Biochemist: What surface does the binder cover?

Structural biologist: A largely helical face of a MarR family transcriptional regulator from Christensenella hongkongensis, where nonpolar patches lie among charged side chains. The structures and binding effects we discuss are all computed, not measured.

Biochemist: The target reads: MNDTRPKTVGMEIKKLSHLIMREISKMSKDMPIPSPPTEMQVRVVDYLLRAGGQEVVQKDLEEAFTIRKSTVSRLLDSLEQKGIVKRLPVSGDARLKRLVIADEALENHTRMMKKAAEMENRMLEGVTEEERETFFRVIDKIKDNLK

The starting minibinder reads: ERRLTRKEVARILREVRKIFKGFTPEDLEENFFWFWEAIAIQRNEDDDDDDDDDEDNRSKFRSFMALFRLLFRYILNNNDDEDEDDDDDD

Structure prediction before any mutation:
């Protein structure tokens, strides 16, 4: 009994890709990953990250991007619903809200980085350093043959 | 509620750097970019159930990945391991 199945490089790579993608799906299943932001929303996030601790309020965005208050309000509502931005009170002025990147967004990103690194480590379990180096060398040769 | 402290973030980043020893920051970014890209594609395929204009989908995908890249760089640059508390310089 020994149905020895033939192996080819393409078949094995396809199987590995499937296993890797399945593992990624499991790891991300319970993670709150935001819906895609718009290009303007990315620019707003970049602005907030560059502010470096300075308090940013909605008016700052209106002026910096030369856009209407209602447009900024909709952008911020969407960013807040996606869990990317939060509005917090400004110390000493209860009428103002400052804008910050939500700690949850940074934390979730950090947790996913840990999971991705752990997956790499698990895939290499039982693989010696010599085997790993040989594997990458063989992969490089295969890639060169396909150029 | 289950927030990560700054010490926990720094520890996670040390574990990541140890596993990817020898990677430049750009290498790390590209390595995690493919991982986030795989996640984003799976999530978009589940939500994108129509013949939407491919240009709009590419723009949304690009903005999604730009967001992750911004957060990644911020986390790496603003959670430096330690200002070594041992100023046993003297």
């Amino acid at each position: 009994m020994n149905d020895t199945r033939p192996k080819t490089v393409g078949m094995e790579i396809k199987k590995l890709s499937h296993l890797i993608m399945r593992e990624i799906s499991k790891m991300s299943k319970d993670m709150p990953i935001p819906s895609p932001p718009t290009e303007m929303q990315v620019r707003v996030v970049d602005y907030l990250l560059r502010a470096g601790g300075q308090e940013v309020v909605q008016k700052d965005l209106e002026e910096a991007f030369t856009i209407r208050k209602s447009t900024v309000s909709r952008l911020l509502d969407s960013l807040e619903q996606k869990g990317i931005v939060k509005r917090l009170p400004v110390s000493g002025d209860a009428r103002l809200k400052r804008l910050v990147i939500a700690d949850e967004a940074l934390e979730n990103h950090t947790r996913m980085m840990k999971k991705a690194a752990e997956m790499e480590n698990r895939m290499l379990e039982g693989v010696t350093e010599e085997e790993r180096e040989t594997f990458f060398r063989v992969i490089d040769k295969i890639k060169d043959n396909l150029k | 509620e289950r927030r990560l402290t700054r010490k926990e973030v720094a520890r996670i980043l040390r574990e990541v750097r140890k596993i990817f020893k020898g990677f430049t920051p750009e290498d790390l970014e590209e390595n995690f970019f493919w991982f986030w890209e795989a996640i984003a594609i799976q999530r978009n395929e589940d939500d994108d159930d129509d013949d939407d204009d491919d240009e709009d989908n590419r723009s949304k995908f690009r903005s999604f990945m730009a967001l992750f890249r911004l957060l990644f760089r911020y986390i790496l640059n603003n959670n430096d391991d330690e200002d070594e508390d041992d100023d046993d310089d003297d």

In the first trial, the binder has lysine in place of Arg43, on its second helix. What happens?

Structural biologist: Predicted binding is essentially unchanged. Arginine hydrogen-bonds to the backbone of target Ser28, whereas lysine bonds to that of Ile33, a residue both touch. One donor seems to replace another, and the start remains our working design.

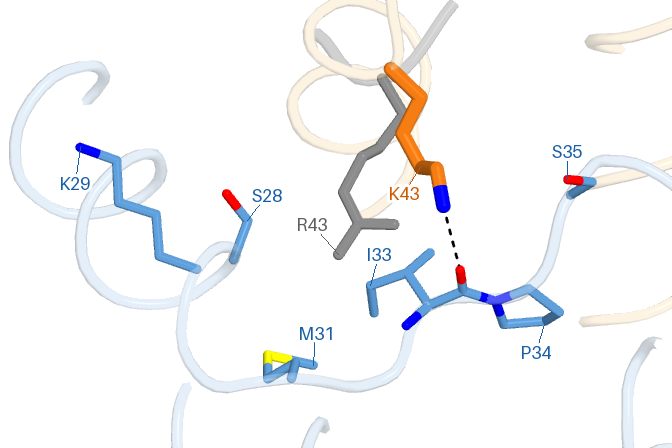
Lysine (orange) in place of Arg43 (gray), with target residues, including Ser28 and Ile33, in blue. Each close-up shows one of several predicted models, with close polar atoms joined by dashes; the text counts only contacts that most of the models share.

Biochemist: What about phenylalanine in place of Trp36, on the same helix?

Structural biologist: The predicted effect is neutral, so it is not kept. The smaller ring loses target Ile33 but retains His109 and Met112, which apparently suffices.

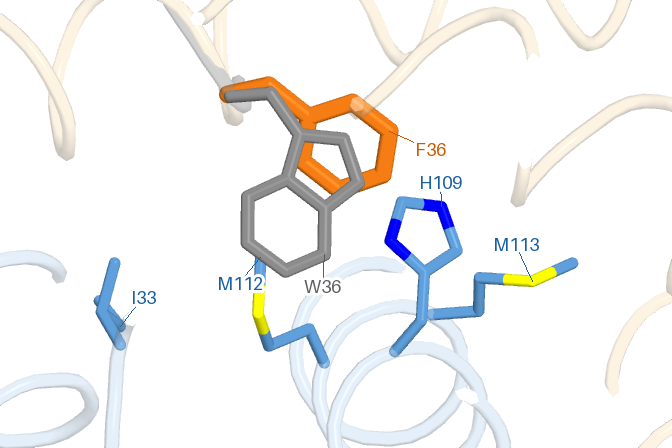
Phenylalanine in place of Trp36, with target Ile33, His109 and Met112.

Biochemist: And phenylalanine in place of Leu70, on the third helix?

Structural biologist: That is predicted to weaken binding. Leucine touches target Asp46, and the ring adds Val42 and Leu49. Touching more need not mean fitting better, and the contacts leave the decline unexplained.

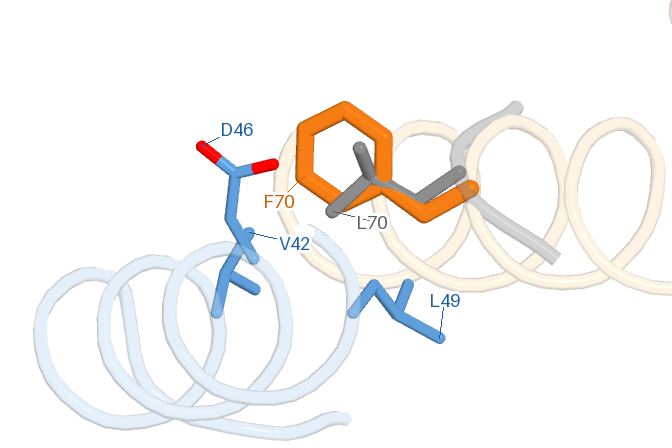
Phenylalanine in place of Leu70, with target Val42, Asp46 and Leu49.

Biochemist: On the first helix, what does glutamate in place of Ile12 do?

Structural biologist: The predicted effect is negative. Isoleucine rests against target Thr110 and Lys114. Glutamate forms a salt bridge with the lysine but loses the threonine, as does binder Leu4. The charge pair may not repay the lost packing.

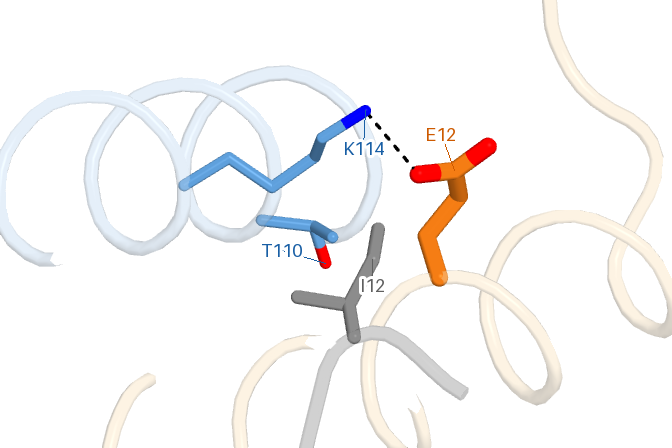
Glutamate in place of Ile12, with target Thr110 and Lys114.

Biochemist: And aspartate in place of Val16, one turn along?

Structural biologist: It is predicted to weaken binding sharply. Valine meets target Ala117. Aspartate keeps that contact and reaches Lys114, but forms no salt bridge. Stripping water from a charge beside a methyl group is probably costly.

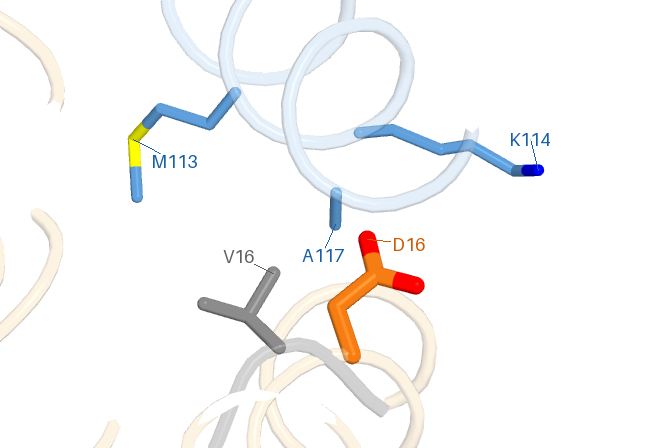
Aspartate in place of Val16, with target Lys114 and Ala117.

Biochemist: Back on the second helix, how does tryptophan in place of Phe32 fare?

Structural biologist: The predicted effect is negative. Both rings lie against target Met113 and Ala116, so the contacts give no clear cause. Perhaps the bulkier ring fits less comfortably.

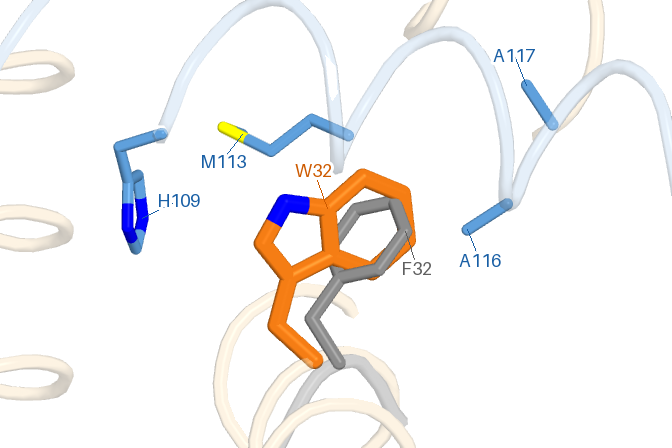
Tryptophan in place of Phe32, with target Met113 and Ala116.

Biochemist: What about valine in place of Phe32?

Structural biologist: This too is predicted to weaken binding. Valine still reaches target Met113 and Ala116, but presumably covers less of their nonpolar surface.

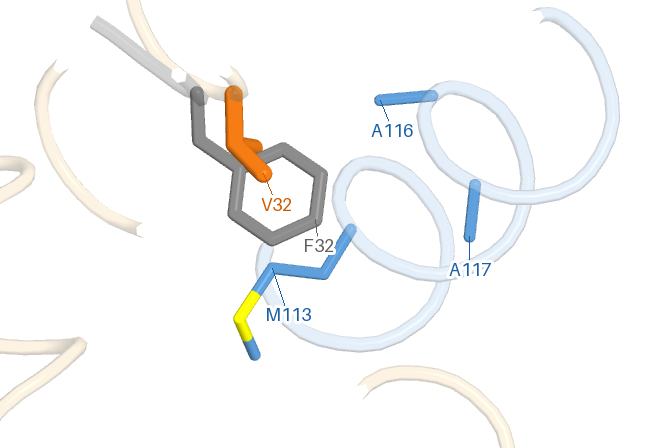
Valine in place of Phe32, with target Met113, Ala116 and Ala117.

Biochemist: Next door, what comes of tyrosine in place of Asn31?

Structural biologist: It is predicted to strengthen binding. Asparagine has no consistent partner on the target, while tyrosine lies against Ala116 and hydrogen-bonds to its backbone. Binder Phe68 also gains a backbone hydrogen bond with target His109. Tyrosine's reach, ring and hydroxyl plausibly put an idle position to use, and this becomes the working design.

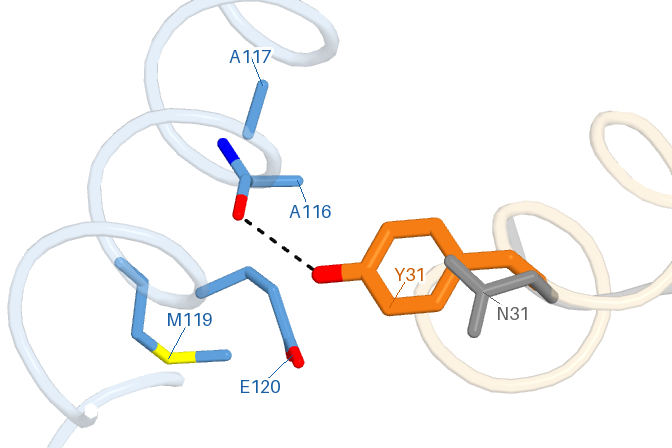
Tyrosine in place of Asn31, with target Ala116, Met119 and Glu120.

Biochemist: With that aboard, what about tryptophan in place of Phe72, on the third helix?

Structural biologist: The predicted effect is strongly negative. Phenylalanine contacts target Met113, whereas tryptophan loses it and only grazes Leu106. Binder Trp36 also parts from target His109, suggesting that the larger ring disturbs the surrounding fit.

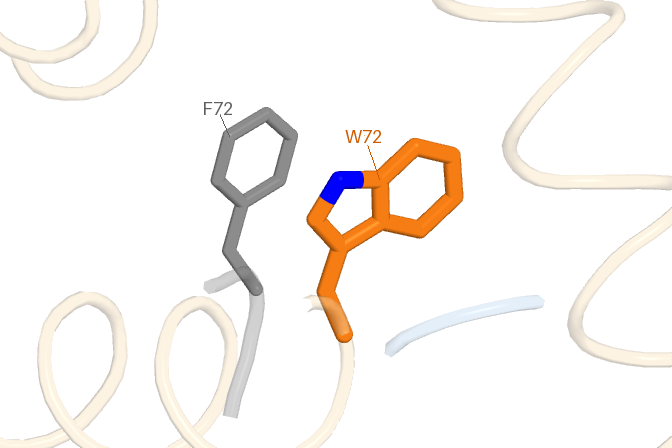
Tryptophan in place of Phe72, with the old binder overlaid on the new pose and no target residues drawn.

Biochemist: And histidine in place of Leu13, on the first helix?

Structural biologist: That edit is predicted to weaken binding. Leucine just brushes target Met113, and histidine makes no lasting contact. Binder Phe35 and Trp36 lose contacts too, so leucine may help support the interface from behind.

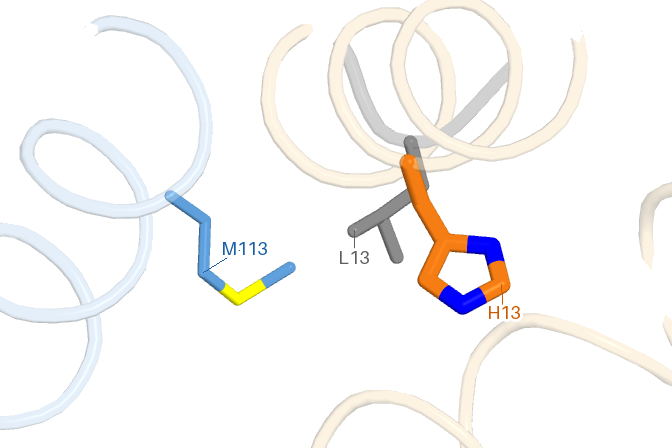
Histidine in place of Leu13, with target Met113.

Biochemist: What does lysine in place of Phe32 do?

Structural biologist: It is predicted to weaken binding greatly. Lysine keeps target Met113 but trades Ala116 for His109. A flexible, charged chain is probably a poor substitute for a ring on this nonpolar patch.

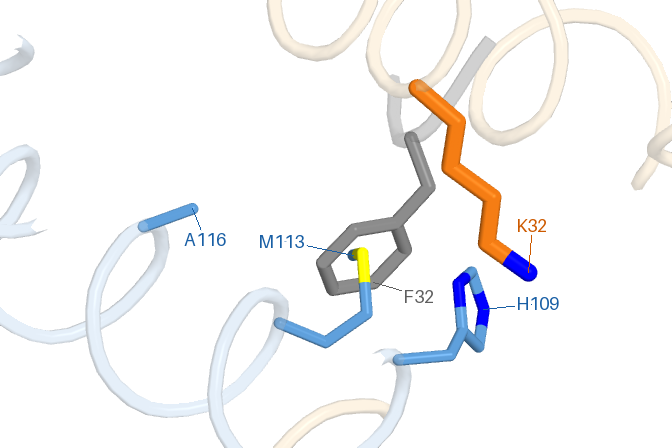
Lysine in place of Phe32, with target His109, Met113 and Ala116.

Biochemist: On the third helix, how about asparagine in place of Ser63?

Structural biologist: Predicted binding stays about level. Serine touches target Pro37. Asparagine adds a hydrogen bond to that proline's backbone and reaches Glu39 and Val42, perhaps only replacing interactions with water. The working design keeps serine.

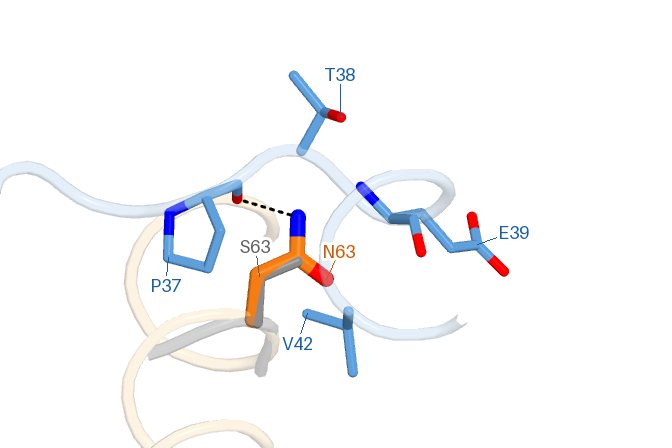
Asparagine in place of Ser63, with target Pro37, Glu39 and Val42.

Biochemist: And leucine in place of Ile19, on the first helix?

Structural biologist: Here the predicted effect is negative. Isoleucine spans target Ala117 and Asn121, while leucine keeps only the alanine, which binder Val16 now loses. The two side chains are isomers, so the branch position seems to matter.

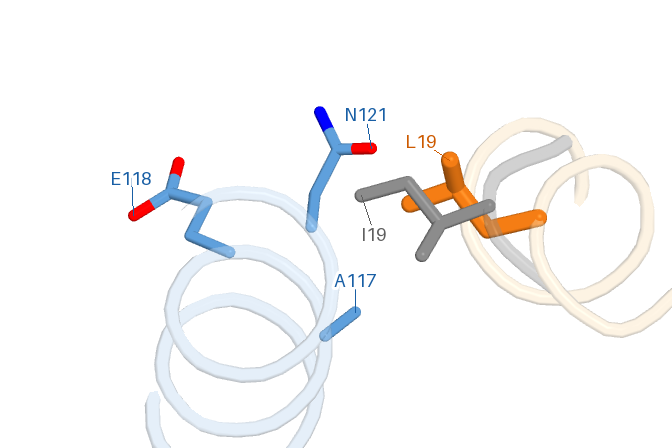
Leucine in place of Ile19, with target Ala117 and Asn121.

Biochemist: What about methionine in place of Ile39, on the second helix?

Structural biologist: It is predicted to weaken binding. Isoleucine contacts target Ser28 and Met112. Methionine keeps the serine and reaches Ile24, Met31 and Ile33, but leaves Met112. A compact, branched side chain may sit more firmly here.

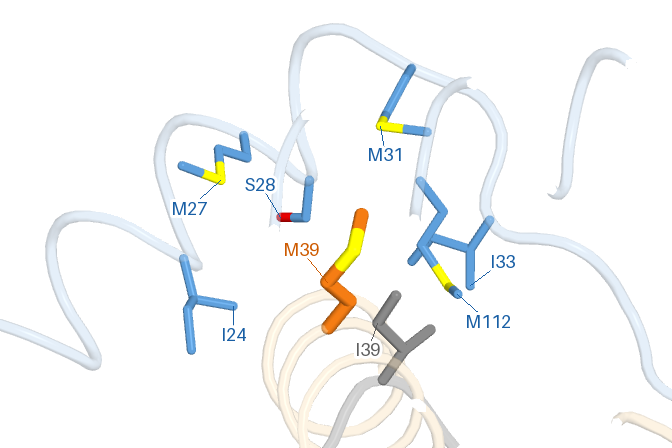
Methionine in place of Ile39, with target Ile24, Ser28, Met31, Ile33 and Met112.

Biochemist: How does aspartate in place of Ile12 fare?

Structural biologist: The predicted effect is positive, and the edit joins the working design. Aspartate retains both of isoleucine's partners, target Thr110 and Lys114, and adds a salt bridge to the lysine. Its shorter chain may allow the combination that glutamate misses, although the glutamate trial lacks Tyr31. Contacts also shift nearby: binder Thr5 gains a hydrogen bond to target Glu107, while binder Glu1 and Arg2 release target Arg111.

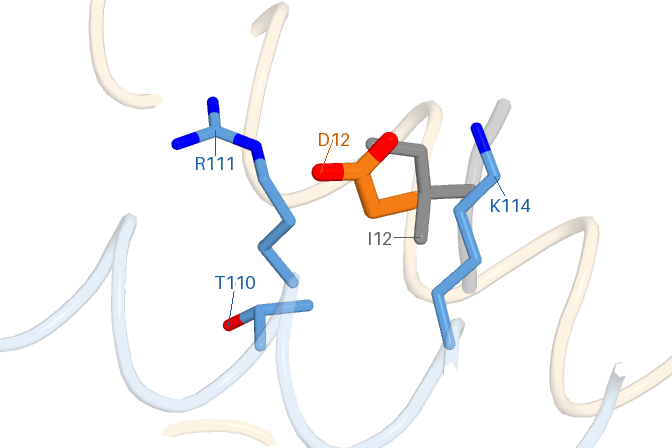
Aspartate in place of Ile12, with target Thr110, Arg111 and Lys114.

Biochemist: On this background, what does valine in place of Phe32 do?

Structural biologist: The predicted effect is strongly negative. Of the ring's partners, valine holds target Met113 but loses Ala116, and binder Thr5 loses its hydrogen bond. Again, valine looks too small for the patch.

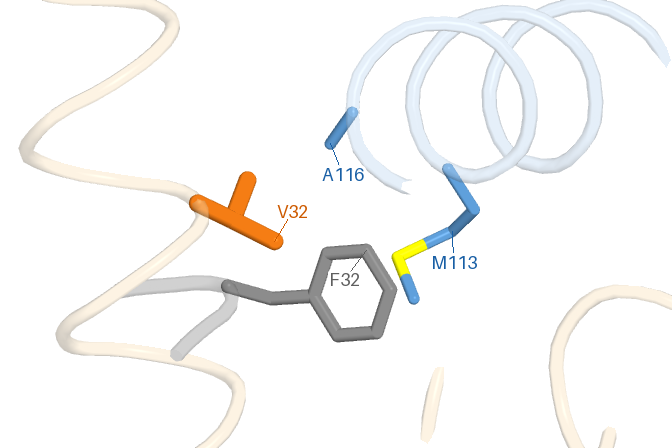
Valine in place of Phe32, with target Met113 and Ala116.

Biochemist: Which design comes out best overall?

Structural biologist: The one with tyrosine in place of Asn31 and aspartate in place of Ile12. It is predicted to bind more strongly than the start, with a confidently modelled interface.

Its sequence is: ERRLTRKEVARDLREVRKIFKGFTPEDLEEYFFWFWEAIAIQRNEDDDDDDDDDEDNRSKFRSFMALFRLLFRYILNNNDDEDEDDDDDD

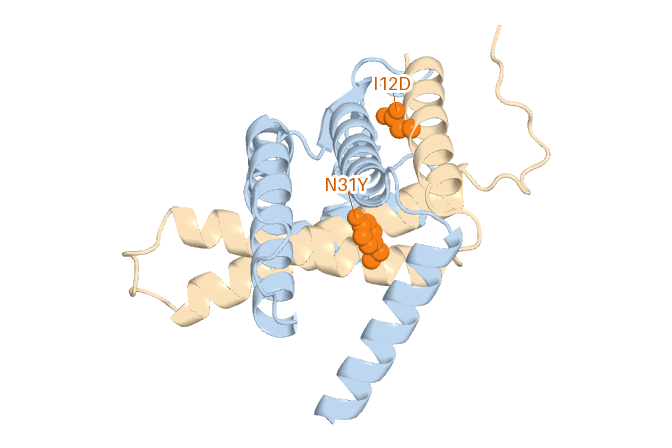
The final complex, with the target pale blue, the binder pale orange and the changed side chains as orange spheres.

Biochemist: So what does this target want from a binder?

Structural biologist: The predictions favor a well-fitted nonpolar core. That means binder Phe32 against target Met113 and Ala116, Phe72 against Met113, and an aromatic ring at binder position 36 against His109 and Met112. They favor branched side chains around it: Val16 and Ile19 along the target's Lys114 to Asn121 stretch, Ile39 against Met112, Leu70 against Asp46, and Leu13 in apparent support. Binder Trp34, Phe35, Leu67 and Tyr74 also contribute contacts, but no trial tests them.

For polar contacts, the predictions favor binder Tyr31 bonding to the backbone of target Ala116, and binder Asp12 pairing with target Lys114 while staying against Thr110. Binder positions 43 and 63 tolerate the similar polar residues tried. The changes to avoid are charge at binder positions 16 and 32, larger rings at 32 and 72, a small side chain at 32, and longer reach that gives up an existing partner.